A nanobody against the Pam3 gp18 domain protein from Asaia

The surface covered by the binder ran from the target's N-terminal strand across neighbouring strands and onto several loops, mixing nonpolar side chains with exposed backbone. The target was a cyanophage baseplate Pam3 plug gp18 domain-containing protein from Asaia, possibly a single domain of it.

The target sequence: MTGIIPLTATPYQTLNIVLDGQNIRLDVQQRRTGVYLNVWLNDVQVVAGALALTDTYIVRAAYLGLPGDFAFIDLQGSDDPDYSGFGTRWFLFYSGA

The starting nanobody: QVQLQESGGGLVQAGGSLRLSCAASGRTFSDLSFGWYRQAPGKERELVATIFTQGIANYADSVRGRFTIARDNAKNTVYLQMNSLNPEDTAVYYCNAHILYPATLKLDSYWGQGTQVTVSS

The two are predicted to dock like this:
């Protein structure tokens, strides 16, 4: 499955979503050095503090049991995401097998 | 090429409801993911709701619990049901179709012309 996960332009948010039949919780955090993701799979944290970089998947570890991966897409360039541009410039997408 | 046609906008009083429709053609409908966006005067276009290729929906916080996005693959149509409308929901609403290319991390995006929603107090 594929799609865009809507984010608000805030420095911290938590989302609860079902992706490929699995319960996923995402924390999306703006820190001084960039945007970081924490991911829980069925209430078990499997990713802690993954830095979101441009043009790459964030998790990149299928052996962690996640059904897919996340990436930010910059519609205005090729820069790493910043919270002030969520929902207008940087879009978080999910891609699963 | 994907072509999108929105309909269902109009004038409604606060507390009322509207249902927007977006008819899609030009690609296999089940391969598309969709979003509804809105743009109020003087503001940037913002994402309101998305629906994945397999029908899972996600919402912006400002509309969660009031709006529902749905897809009807038999009619090649995406809907946005808007309940409990308030004047801050006044905007042009755009349907957007996405083709995601996971191997290259690319997104193709196709837009409709928009439909006006006006909520009076």
């Amino acid at each position: 499955m594929t799609g865009i996960i809507p984010l608000t332009a805030t420095p911290y948010q938590t989302l609860n979503i079902v992706l490929d039949g699995q319960n996923i919780r995402l924390d999306v955090q703006q820190r001084r050095t960039g945007v970081y993701l924490n991911v829980w799979l069925n209430d078990v944290q499997v990713v802690a503090g993954a830095l979101a970089l441009t043009d790459t998947y964030i998790v990149r570890a299928a052996y962690l049991g996640l059904p897919g991966d996340f990436a930010f897409i910059d519609l205005q360039g090729s820069d790493d995401p910043d919270y002030s541009g969520f929902g207008t410039r940087w879009f978080l997408f999910y891609s699963g097998a | 090429q994907v072509q999108l046609q929105e309909s269902g906008g109009g004038l409604v009083q606060a507390g009322g409801s509207l249902r927007l429709s977006c008819a899609a053609s030009g690609r296999t409908f089940s391969d598309l993911s969709f979003g509804w966006y809105r743009q109020a005067p003087g503001k940037e276009r913002e994402l309101v709701a998305t629906i994945f290729t397999q029908g899972i929906a996600n919402y912006a916080d400002s509309v969660r619990g009031r709006f529902t996005i749905a897809r009807d693959n038999a009619k090649n149509t995406v809907y946005l049901q808007m309940n409990s409308l308030n004047p801050e929901d006044t905007a042009v609403y755009y349907c957007n179709a996405h083709i995601l290319y996971p191997a290259t991390l690319k997104l193709d995006s196709y837009w409709g012309q928009g439909t006006q929603v006006t909520v009076s107090s």

All the structures and binding outcomes here came from computation, and none was measured. Numbering is sequential along each chain, with no antibody scheme applied. At the outset, the binder's CDR2 lay along target residues M1 to P6, its CDR3 reached the target's D55 to Y57, A71, I73 and F93, and its framework met the target's T88 and F91. The starting design served as the current lead.

With T53D in place, in CDR2, the target was predicted to be engaged better than by the current lead. The aspartate kept threonine's hydrogen bonds to the backbone of target T2 and added packing against M1 and T2, while the binder's L47 gained a backbone hydrogen bond to target G87. A carboxylate may suit the neighbourhood of a positively charged N-terminus. T53D was carried forward.

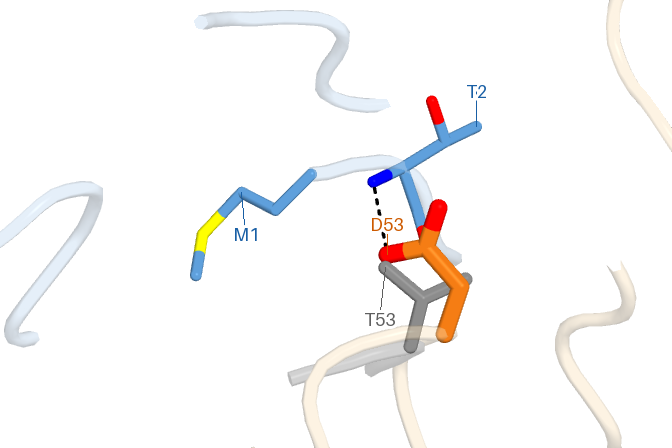
T53D beside target M1 and T2, with the old side chain gray, the new one orange and target residues blue. The close-ups each come from a single predicted structure, whose polar contacts are dashed; a bond that most other predictions lack is treated as absent in the text.

In the candidate combining T50A in CDR2 with L100I and L107F in CDR3, the modelled bond with the target was weaker than in the current lead. Alanine gave up threonine's hydrogen bond to the backbone of target I4. Isoleucine held target F93 but lost T2, and phenylalanine left F93 for I73 and L75. No single substitution could be blamed.

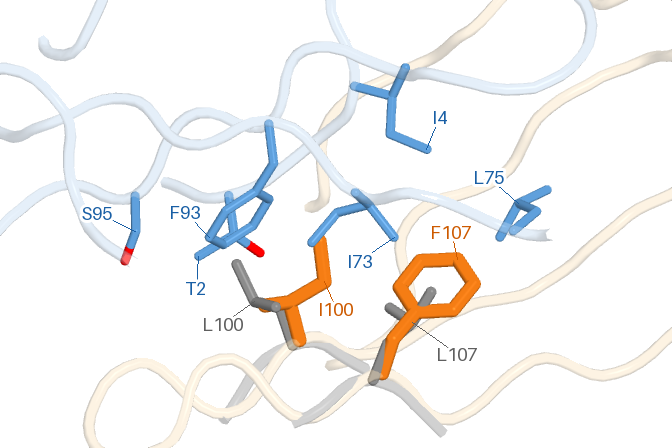
L100I and L107F with target T2, I4, I73, L75, F93 and S95.

Compared with the current lead, the binder carrying L107I alone showed essentially no change in predicted affinity. Isoleucine retained target F93 and added I73, but two other binder residues lost their packing on target T2. Either aliphatic shape seemed acceptable, and the lead stayed.

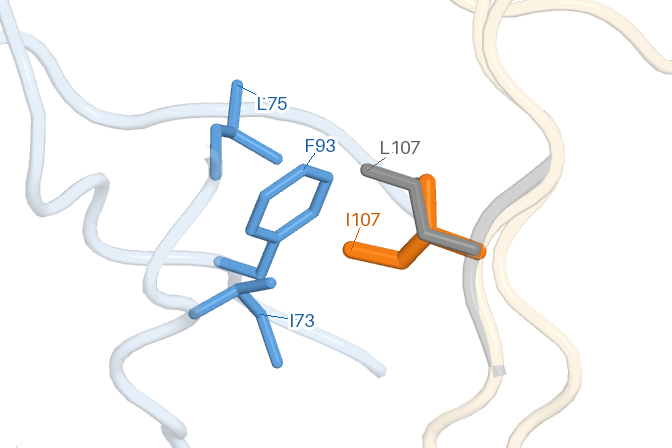
L107I with target I73, L75 and F93.

After Q54W, in CDR2, the binder showed a large loss in expected affinity. Tryptophan reached target L19 as well as glutamine's partner, M1, yet the binder's L47 came away from target G87 and F91. Accommodating the broad, rigid ring may have pulled the framework off its seat.

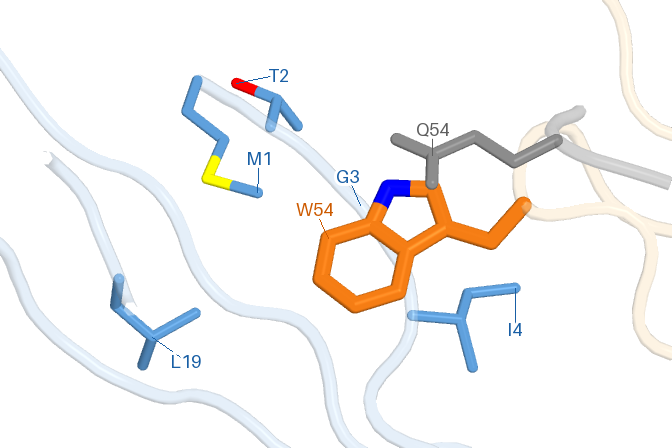
Q54W with target M1 to I4 and L19, the old binder laid onto the new pose.

With Q54E and I56V in CDR2, together with L107I, predicted engagement was better than with the current lead. Glutamate and valine still rested on target M1, isoleucine bridged target I73 and F93, and the binder's S33, in CDR1, gained hydrogen bonds to target T2. Since L107I alone had been neutral, the CDR2 pair probably contributed, though their shares could not be separated. All three were carried forward.

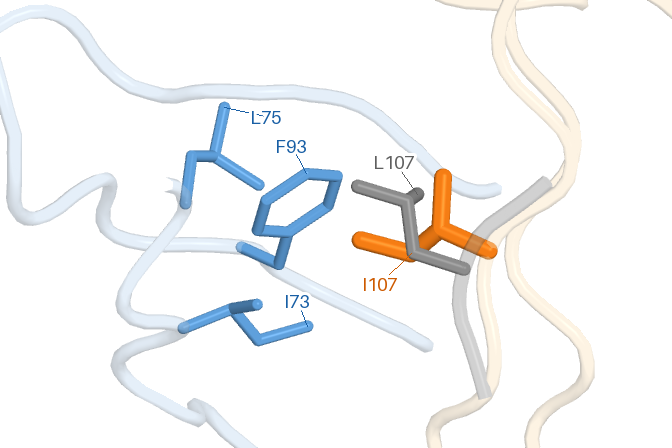
L107I with target I73, L75 and F93.

In the candidate with F52A in CDR2 plus L105S and I107L in CDR3, the computed bond was far weaker. Phenylalanine had covered target M1 to G3, L19 and Y94, whereas alanine merely grazed M1 to G3. Serine formed hydrogen bonds to target T56 and Y57 but abandoned leucine's packing on D55, T56 and A71. The pose shifted, and the new contacts of binder L107 with target D55 and A71 evidently did not compensate.

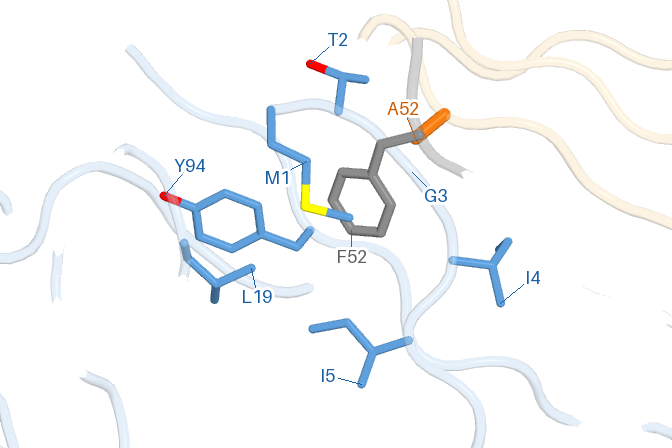
F52A with target M1 to I5, L19 and Y94.

Against the current lead, the binder carrying the reversion D53T showed a loss of predicted affinity. Threonine preserved the hydrogen bonds to target T2 but no longer touched M1, and the binder's S33 lost its bonds to T2. This supported aspartate's advantage in a second background.

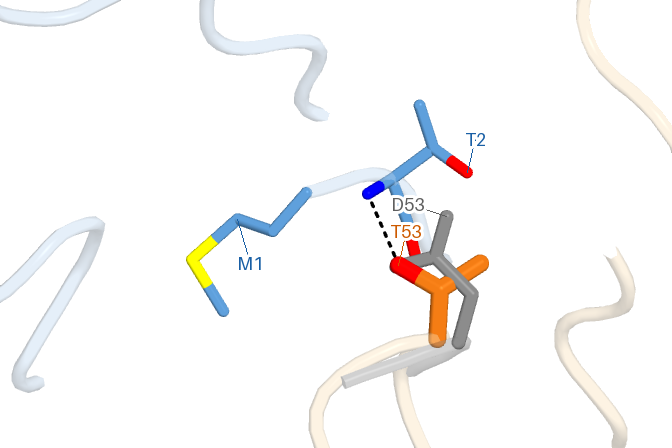
D53T with target M1 and T2.

After N58G, in CDR2, the binder showed a gain in expected affinity. Asparagine had rested against target P6, which glycine hardly reached, and the binder's S33 lost a hydrogen bond to target T2. The contacts did not explain the gain, though glycine may have relieved local strain. N58G joined the lead.

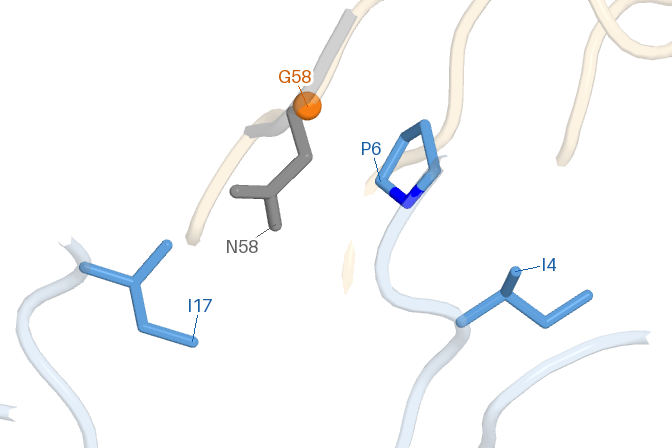
N58G with target I4, P6 and I17.

With L105H in place, the target was predicted to be engaged far worse. Leucine had nestled among target D55, T56, Y57 and A71, while histidine kept only Y57, and the binder's P102 lost its backbone hydrogen bond to that residue. A polar ring appeared to fit this niche poorly.

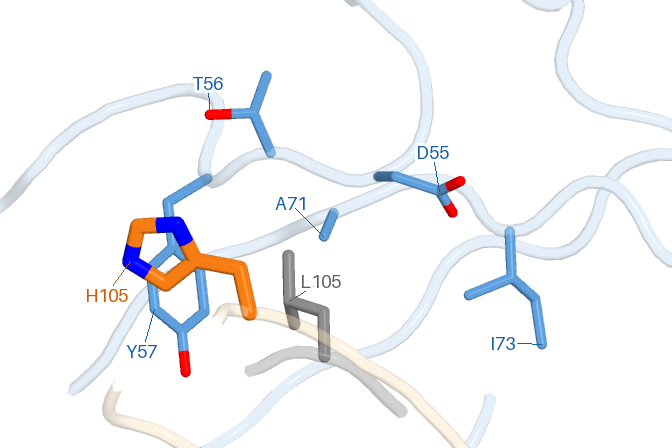
L105H with target D55, T56, Y57, A71 and I73.

In the E54R candidate, the modelled bond was about as strong as in the current lead. Arginine lay against target M1 just as glutamate had. Tolerance of a charge reversal suggested that a flexible side chain mattered more here than its charge. Glutamate remained.

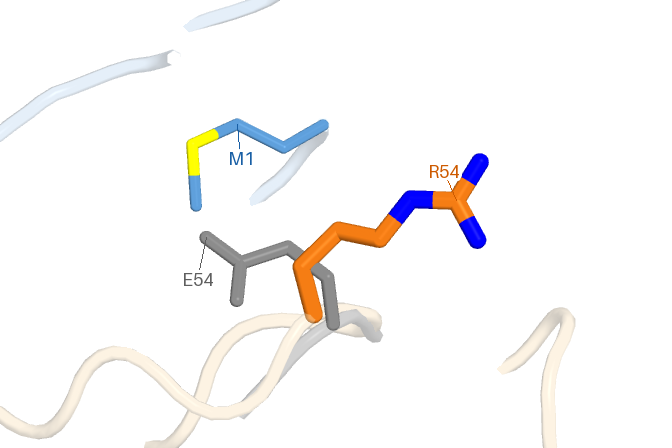
E54R with target M1.

Relative to the current lead, the binder carrying S33G, F52Y and L100I showed a large loss of predicted affinity. It adopted a different pose. Glycine lost serine's hydrogen bond to target T2, tyrosine met target I4 and F91 instead of phenylalanine's broad site, and isoleucine touched target I73 as well as F93. The added hydroxyl may have fitted badly, but the combination left the cause open.

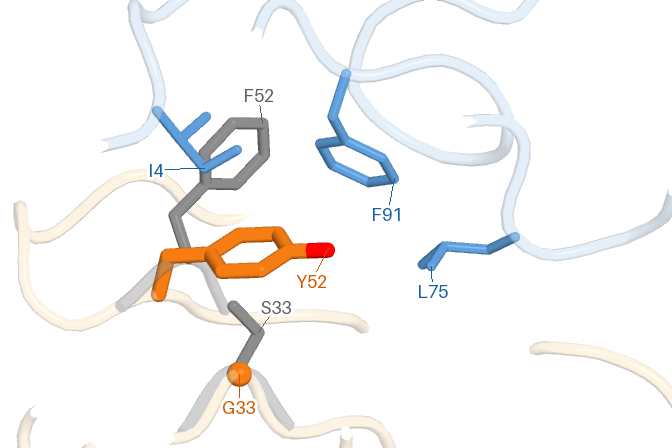
F52Y and S33G with target I4, L75 and F91, the old binder laid onto the new pose.

After L105F, the binder showed a loss in expected affinity. Phenylalanine kept all of leucine's partners and added target F93, but the binder's H98 and I107 lost their own contacts with F93. The larger ring seemed to crowd its neighbours, although it cost less than histidine had.

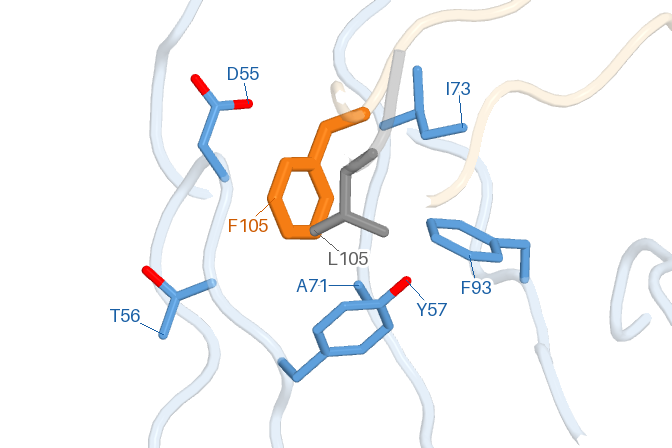
L105F with target D55, T56, Y57, A71, I73 and F93.

With F52L in place, predicted engagement was far worse than with the current lead. Leucine still touched target M1 to G3 but fell short of I4, L19 and Y94. Hydrophobicity alone was apparently insufficient without phenylalanine's reach and flat face.

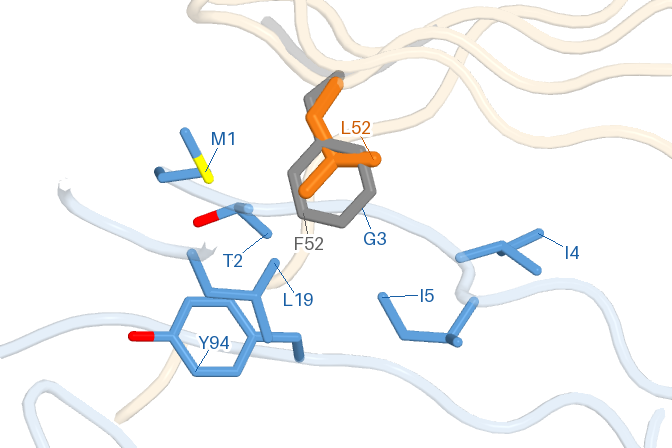
F52L with target M1 to I5, L19 and Y94.

In the F52H candidate, the computed bond was far weaker. Histidine also missed target I4, L19 and Y94, and the binder's D53 lost its packing on target M1 and its backbone pairing with T2. A smaller, polar ring seemed unable to fill this nonpolar site.

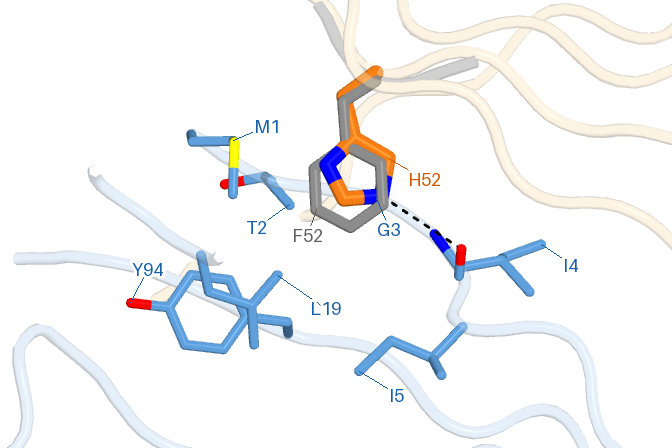
F52H with target M1 to I5, L19 and Y94.

Compared with the current lead, the binder carrying D53E, G58L and I107L showed little change in predicted affinity. Glutamate kept target M1 but lost the backbone pairing with T2. Leucine at 58 gained packing on target I5 and P6, while leucine at 107 released I73. Gains and losses may have cancelled, and the lead stayed.

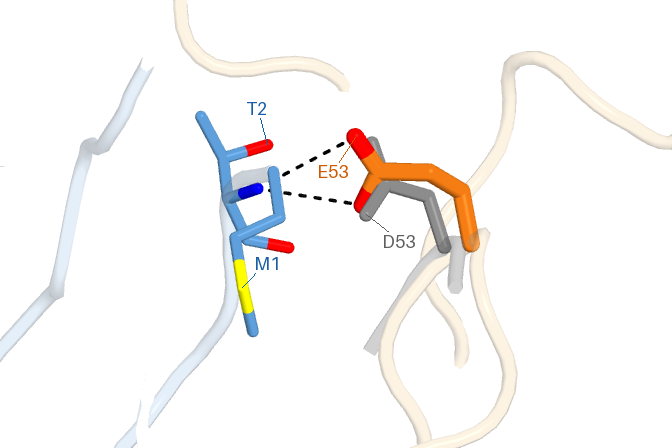
D53E with target M1 and T2.

After S33K, the binder showed a large loss in expected affinity. Serine had bonded to the backbone of target T2, whereas lysine reached target I73 and the backbone of D74 and G77. The pose shifted, and framework contacts with target G87 and T88 disappeared. The long side chain probably could not fit where serine had sat.

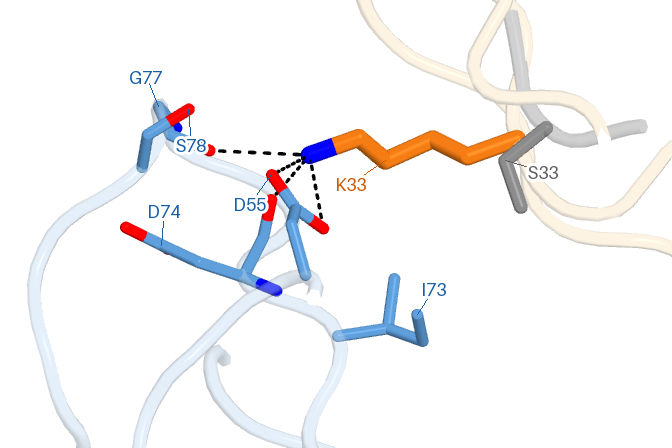
S33K with target D55, I73, D74, G77 and S78, the old binder laid onto the new pose.

With L105S alone, the target was predicted to be engaged far worse. Serine offered a hydrogen bond to the backbone of target D55 but, of leucine's packing partners, retained only Y57. A polar contact seemed a poor exchange for filling the niche.

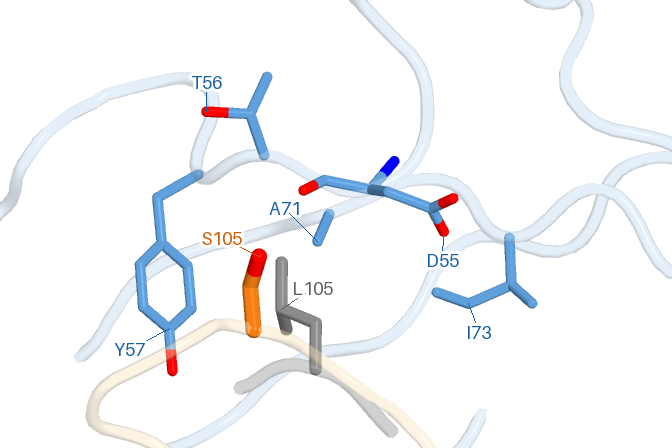
L105S with target D55, T56, Y57, A71 and I73.

In the V56R candidate, the modelled bond was about as strong as in the current lead. Arginine kept target M1, extended to I17 and V18, and bonded to the V18 backbone. The cost of ordering a long side chain may have offset those additions, and valine remained.

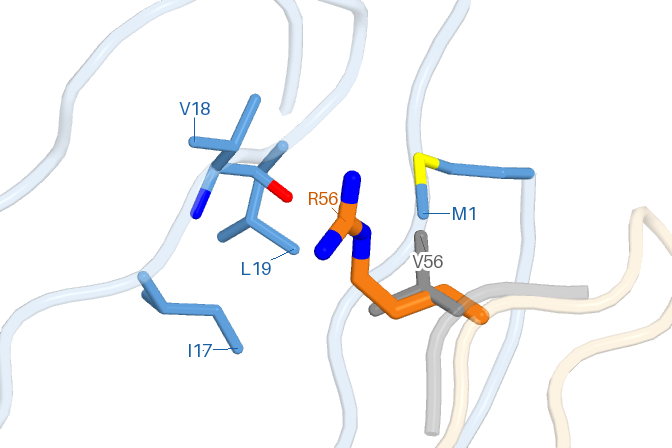
V56R with target M1, I17, V18 and L19.

The best design overall carried T53D, Q54E, I56V, N58G and L107I. It was predicted to bind far better than the starting nanobody, with a confidently modelled interface.

Its sequence: QVQLQESGGGLVQAGGSLRLSCAASGRTFSDLSFGWYRQAPGKERELVATIFDEGVAGYADSVRGRFTIARDNAKNTVYLQMNSLNPEDTAVYYCNAHILYPATLKIDSYWGQGTQVTVSS

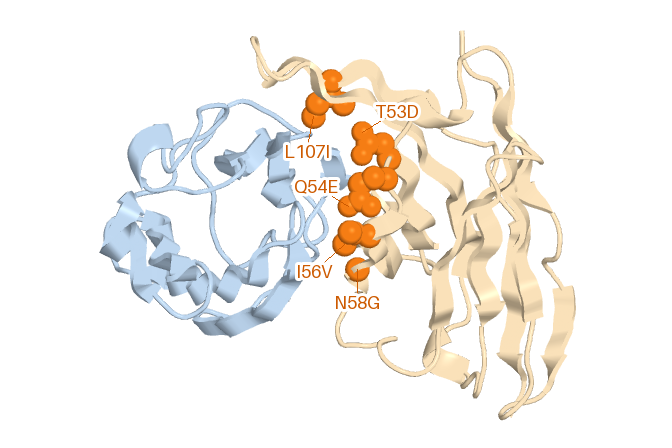
The final complex, target pale blue and binder pale orange, with side chains that differ from the start as orange spheres.

The predictions favored two nonpolar anchors on the binder: phenylalanine at 52, spanning target M1 to I4, L19 and Y94, and leucine at 105, among target D55 to Y57 and A71. Every tested replacement at either position lowered predicted affinity, whether alone or in combination.

Around those anchors, the models favored aspartate over threonine at binder position 53 and glycine over asparagine at 58. The best design also kept the small hydroxyl side chains of S33 and T50 bonded to the target's N-terminal backbone, and framework L47 seated on target G87 and F91. Binder position 107 accepted leucine or isoleucine against target F93, while 54 and 56 tolerated arginine. What the predictions disfavored was tryptophan at 54, lysine at 33, and smaller, more polar or bulkier replacements for the anchors, even when these brought new contacts.